# Mutating an antibody against a DUF2007 protein

The target is a DUF2007 domain-containing protein from Armatimonadota: MRWRILGAEERSRIGQFVAVAVAGDDMTATLVRDYLRTHGVAANFPPVTYIFRVIPEGTHIWVHYDDEADALGLLRQLEMEWYTES

The first template is this antibody Fv, each chain numbered sequentially: VH: EVKLVESGPELKKPGETVKISCKASGFRSTSNSINWVKQAPGKGLKWMGWIDTGTGEPTYADDFKGRFAFSLETSASTAYLQINNLKNEDTATYFCARSKGRRSAMDYWGQGTTLTVSS VL: DIVMTQAPATLSVTPGDRVSLSCRASQSVGMFLYWYQQKSHESPRLLLKYVDIRASGIPSRFSGSGSGSDFTLTINSVEPEDVGMYYCQNSYNGRYTFGGGTKLEIK

Every structure and outcome here reflects a computed view of the interface, not a laboratory measurement.

## 1. Heavy-chain R103L

True or false: R103L is predicted to outperform the template. False, it does far worse.

Heavy-chain Arg103 hydrogen-bonds to target His39. A leucine side chain cannot, which may be why the mutant finds no reliable placement on the target.

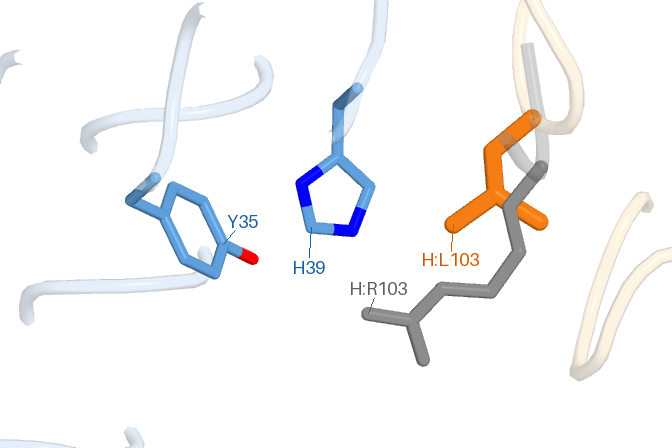
Heavy-chain R103L, with the old side chain gray, the new one orange, and target Tyr35 and His39 blue. Here and below, any dashes link polar atoms that lie close in one sampled model; some don't hold up in repeat predictions, and the text doesn't count them.

## 2. Heavy-chain S104R

Is S104R predicted to bind less well than the template? No, better, and it becomes the template.

Serine only grazes target His39. Arginine rests against it, hydrogen-bonds to its backbone and forms a salt bridge with target Asp70, which heavy-chain Lys100 gives up. A long, positive side chain appears to suit this acidic patch.

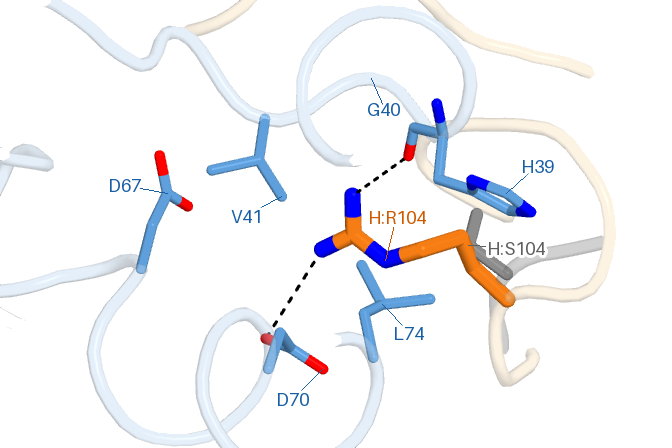
Heavy-chain S104R beside target His39, Gly40, Asp67 and Asp70.

## 3. Heavy-chain R28H/R103K/R104Y

Is R28H/R103K/R104Y a predicted gain, loss or wash? A large loss.

Heavy-chain Tyr104 keeps arginine's packing and backbone hydrogen bond, but not the salt bridge to target Asp70. Heavy-chain Lys103 still meets target His39, while heavy-chain position 28 loses only marginal contacts. The missing charge at 104 is a plausible cause, though not an isolated one.

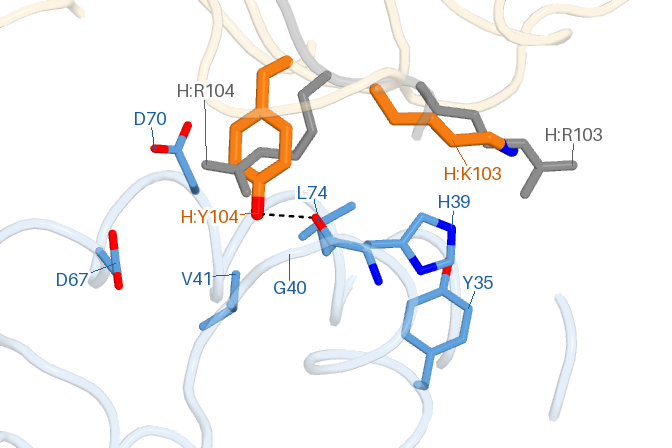
Heavy-chain R103K/R104Y beside target Tyr35, His39, Asp67 and Asp70.

## 4. Light-chain F32I

Can F32I out-bind the template? The prediction is yes, and the mutation is carried forward.

Isoleucine keeps phenylalanine's contact with target Gln77 but leaves Leu74, and light-chain Met31 loses some packing. However, heavy-chain Arg103 gains a hydrogen bond to target Tyr35 and a salt bridge to Glu81. The smaller side chain may let that heavy-chain loop settle better.

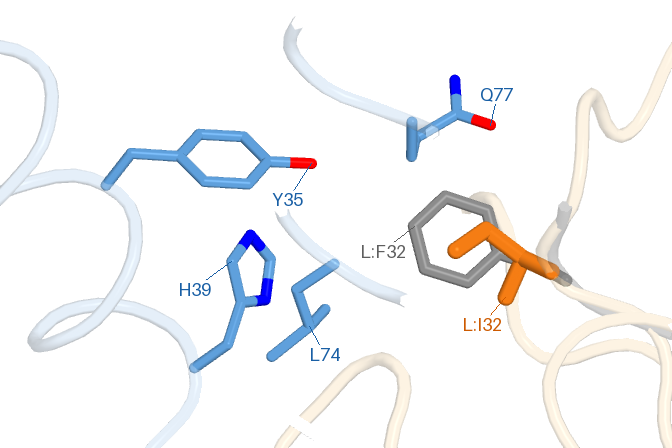
Light-chain F32I beside target Tyr35, His39, Leu74 and Gln77.

## 5. Light-chain I32T

Were the binder to carry I32T, how would it fare? It is predicted to do worse than the template.

Threonine still touches target Gln77 and adds a backbone hydrogen bond there, but heavy-chain Arg104 loses its links to target Gly40 and Asp67. A compact, nonpolar residue seems to support the heavy-chain contacts best.

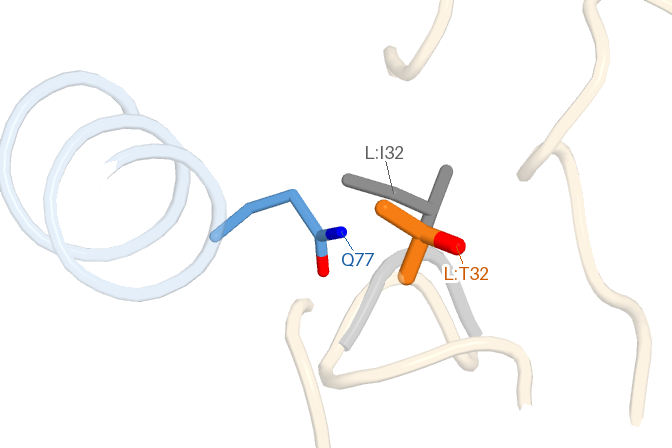
Light-chain I32T beside target Gln77.

## 6. Heavy-chain R103F

Is R103F expected to improve, impair or maintain binding? It likely impairs it severely.

Phenylalanine still lies against target His39 but cannot reproduce arginine's hydrogen bond to Tyr35 or salt bridge to Glu81. Both flanking heavy-chain arginines also lose hydrogen bonds to target His39. As with leucine, hydrophobic bulk seems insufficient.

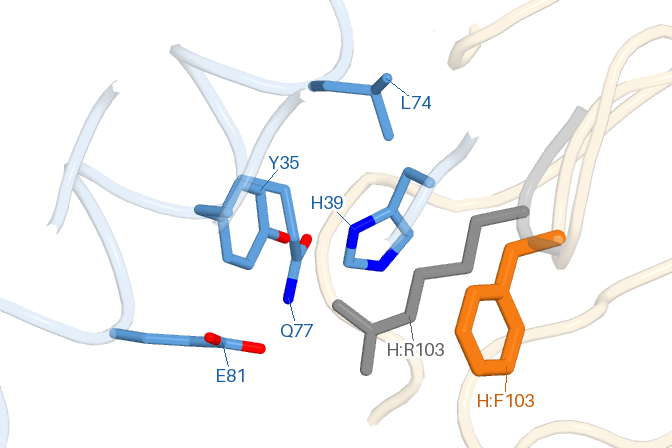
Heavy-chain R103F beside target Tyr35, His39 and Glu81.

## 7. Heavy-chain R104S with light-chain M31E/V51I

True or false: this combination is predicted to outperform the template. False, it falls far behind.

No dependable complex emerges, so the explanation rests on the old contacts. Serine cannot replace heavy-chain Arg104's salt bridges to target Asp67 and Asp70, and glutamate puts a charge where light-chain Met31 meets target Met80. Light-chain Val51 has no stable contact to lose.

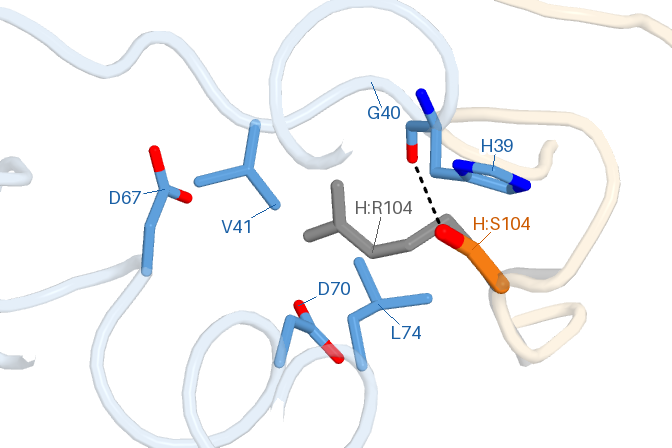
Heavy-chain R104S beside target His39, Gly40, Asp67 and Asp70.

## 8. Heavy-chain R102K

Is R102K predicted to bind less well? No, about as well, and the template stays.

Lysine preserves the backbone hydrogen bond to target His39 and adds some packing there. A backbone interaction plausibly depends little on the side chain.

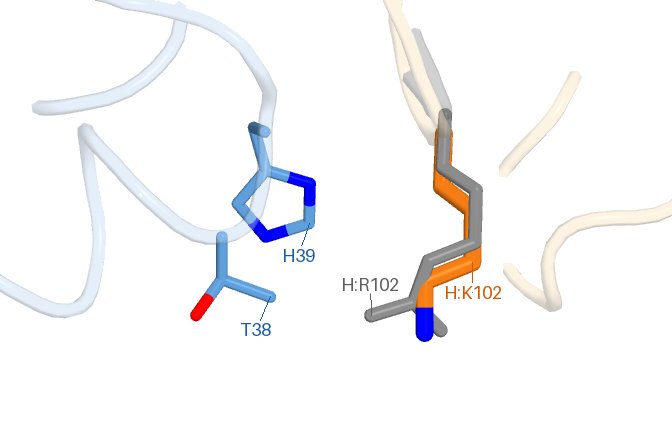
Heavy-chain R102K beside target Thr38 and His39.

## 9. Heavy-chain R104K

A quick check on R104K: gain, loss or wash? A large predicted loss.

Lysine keeps the bonds to target Asp70 and the His39 backbone, but misses Asp67 and the Gly40 backbone. Charge alone appears inadequate: arginine's broad guanidinium group can span more partners than lysine's single amine.

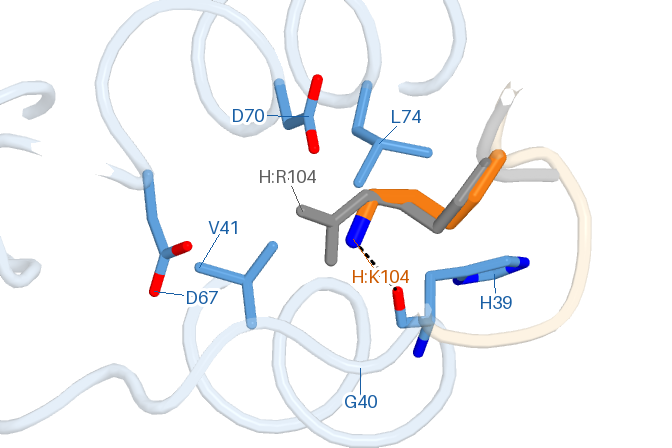
Heavy-chain R104K beside target His39, Gly40, Asp67 and Asp70.

## 10. Light-chain M31L/N93T/Y96R

Can M31L/N93T/Y96R out-bind the template? As modelled, yes, and all three mutations join the template.

Like methionine, light-chain Leu31 touches target Met80 and makes a backbone hydrogen bond to Gln77, but it also leans on Arg76. Light-chain positions 93 and 96 make no lasting target contact before or after. The added packing may help, but no single mutation can take the credit.

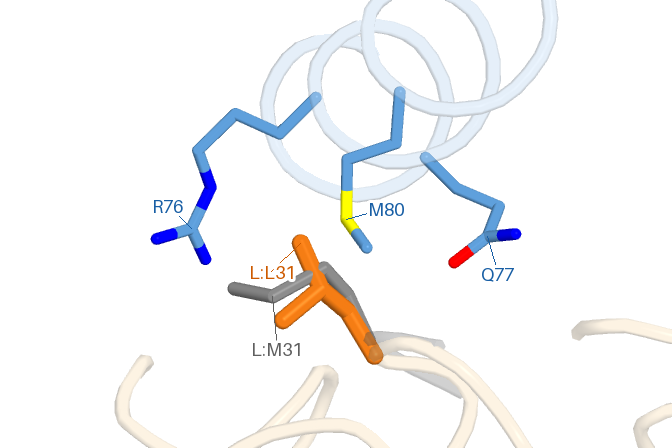
Light-chain M31L beside target Arg76, Gln77 and Met80.

## 11. Heavy-chain S31K

How would a binder carrying S31K fare? It is predicted to be on par with the template, which stays.

Lysine turns a glancing contact with target Gly40 into packing. It finds no charged partner, which may explain the tie.

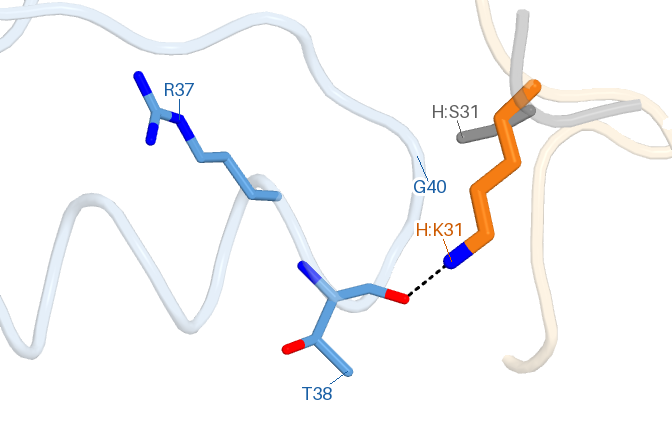
Heavy-chain S31K beside target Arg37, Thr38 and Gly40.

## 12. Heavy-chain R102S

Does R102S improve, impair or maintain predicted binding? It likely maintains it, and is not kept.

In this template, heavy-chain Arg102 merely brushes target Thr38 and His39. Serine lets go, while heavy-chain Arg28 gains a salt bridge to target Asp66. The long side chain at 102 looks dispensable.

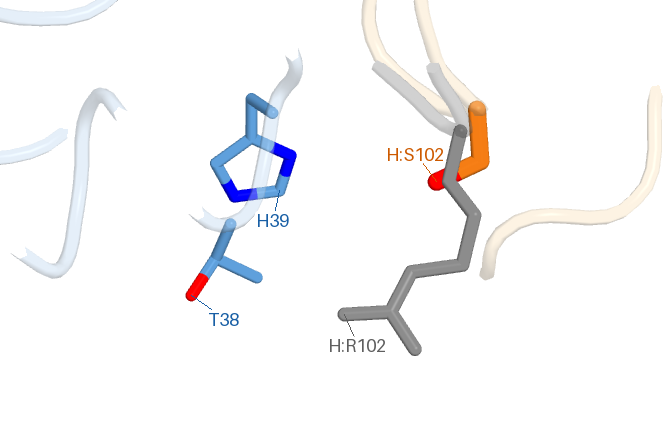
Heavy-chain R102S beside target Thr38 and His39.

## 13. Heavy-chain S31K/S33N/T53I

True or false: S31K/S33N/T53I is predicted to outperform the template. False, they roughly tie, and the template stays.

Heavy-chain Lys31 again rests on target Gly40, and the other two positions have no consistent target contact in either form.

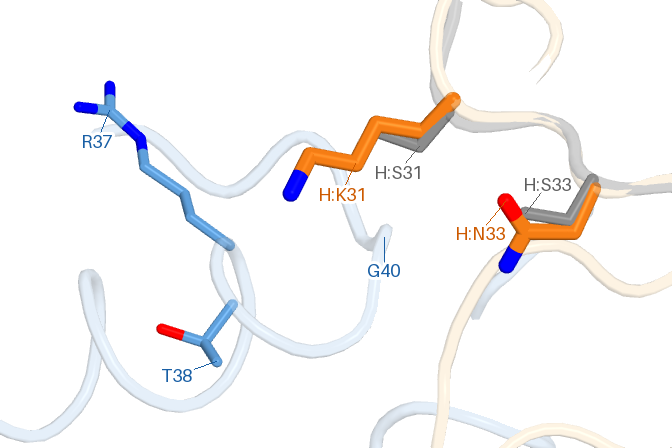
Heavy-chain S31K/S33N beside target Arg37, Thr38 and Gly40.

## 14. Heavy-chain K100R with light-chain G30L/D52N

Is this mutant predicted to bind less well than the template? Yes, much less well.

Heavy-chain Arg100 retains the salt bridge to target Asp67, and light-chain Leu30 adds packing against target Gln77, Met80 and Glu81. But target Arg76 loses its salt bridge to light-chain position 52 and its backbone hydrogen bond with light-chain Tyr50. Those losses may outweigh the packing, though the mutations are not tested separately.

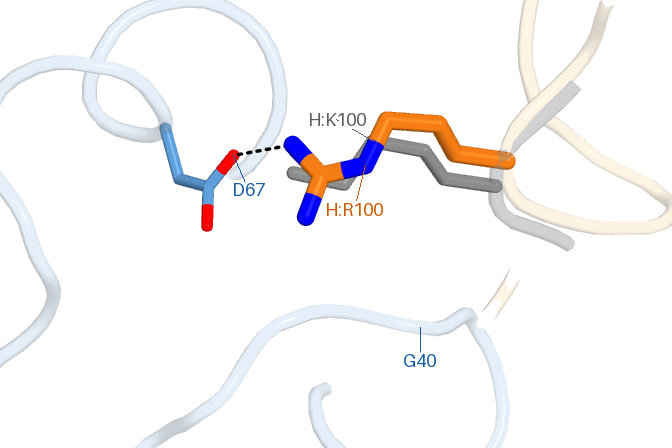
Heavy-chain K100R beside target Gly40 and Asp67.

## 15. Heavy-chain S33N

Is S33N alone a gain, loss or wash? A predicted wash, leaving the template unchanged.

Neither serine nor asparagine engages the target steadily here.

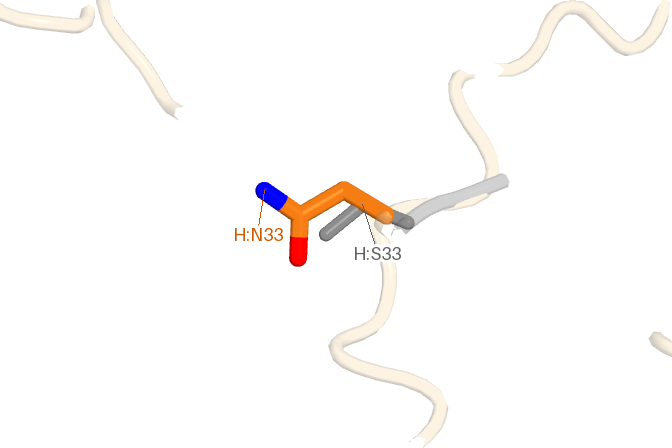
Heavy-chain S33N, with no target residue close enough to draw.

## 16. Light-chain Y50K

Can Y50K out-bind the template? No, it is predicted to fall far short.

Light-chain Tyr50 lies across target Asp70, Gly73 and Leu74, and with lysine the complex cannot be modelled reliably. The flat ring probably covers the helix surface left open by glycine in a way flexible lysine cannot.

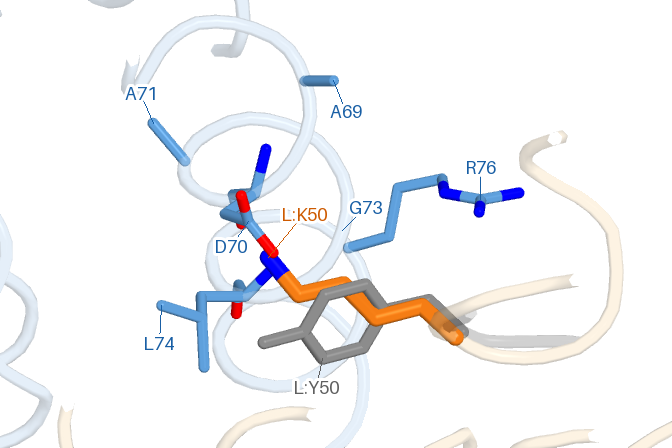
Light-chain Y50K, laid onto the template's pose, beside target Asp70, Gly73, Leu74 and Arg76.

## 17. Heavy-chain T53I

Were the binder to carry only T53I, how would it fare? It is expected to match the template, which stays.

Neither residue holds a target contact. Heavy-chain Arg28 gains a salt bridge to target Asp66, without evident benefit.

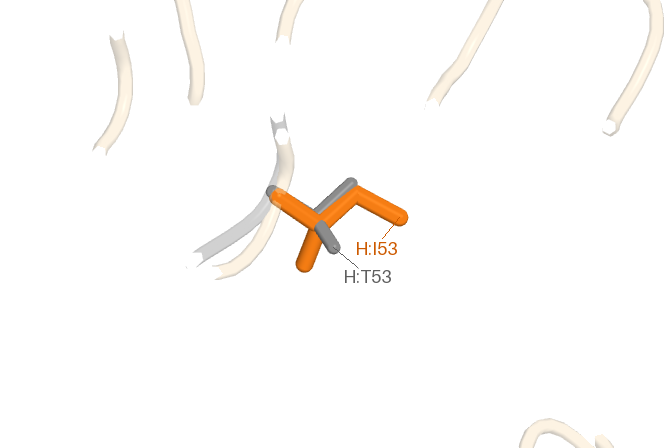
Heavy-chain T53I, with no target residue close enough to draw.

## 18. Heavy-chain R102K/R104S with light-chain L31M

Is this combination expected to improve, impair or maintain binding? It likely impairs it greatly.

Heavy-chain Ser104 loses arginine's whole network with target His39, Gly40, Asp67 and Asp70. Heavy-chain Lys102 makes no firm contact, and light-chain Met31 gives up target Arg76. Since R102K alone is neutral on an earlier template and R104K is costly, position 104 is the leading suspect.

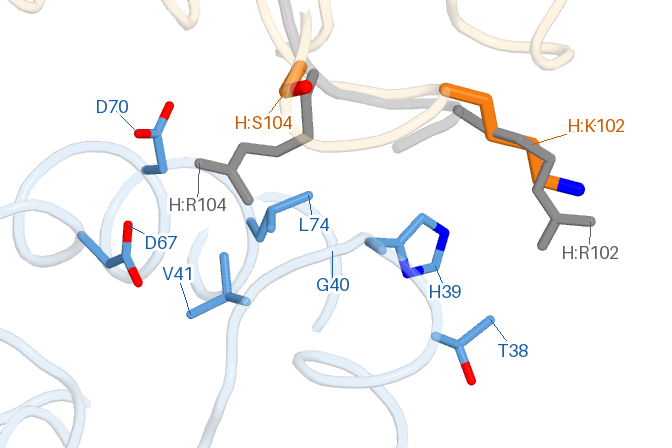
Heavy-chain R102K/R104S beside target His39, Gly40, Asp67 and Asp70.

## What the target asks of a binder

Mutant 10 is the best overall, carrying heavy-chain S104R and light-chain M31L/F32I/N93T/Y96R. It is predicted to bind far better than the starting design, with moderate confidence in its interface.

Its sequence is: VH: EVKLVESGPELKKPGETVKISCKASGFRSTSNSINWVKQAPGKGLKWMGWIDTGTGEPTYADDFKGRFAFSLETSASTAYLQINNLKNEDTATYFCARSKGRRRAMDYWGQGTTLTVSS VL: DIVMTQAPATLSVTPGDRVSLSCRASQSVGLILYWYQQKSHESPRLLLKYVDIRASGIPSRFSGSGSGSDFTLTINSVEPEDVGMYYCQNSYTGRRTFGGGTKLEIK

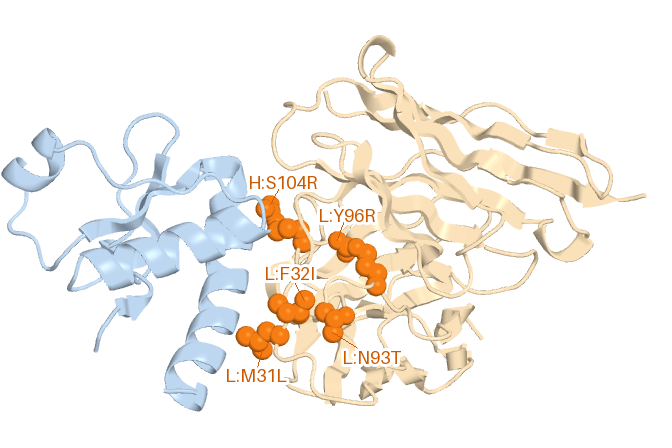
The whole complex, with the target pale blue, the binder pale orange and side chains changed from the start as orange spheres.

The predictions favor two adjacent heavy-chain arginines. Arg103 links target Tyr35, His39 and Glu81, while Arg104 joins target Asp67 and Asp70 to the backbone of His39 and Gly40. Heavy-chain Lys100 and light-chain Lys49 add salt bridges to the same aspartates.

On the light chain, they favor tyrosine at 50 against the target helix and compact, nonpolar isoleucine at 32. Leucine at 31 and aspartate at 52, both meeting target Arg76, also look useful, though that evidence comes from combined mutations.

They disfavor hydrophobic replacements at heavy-chain 103, even a conservative lysine at heavy-chain 104, threonine at light-chain 32 and lysine at light-chain 50. The mutations tried at heavy-chain 31, 33, 53 and 102 make little predicted difference.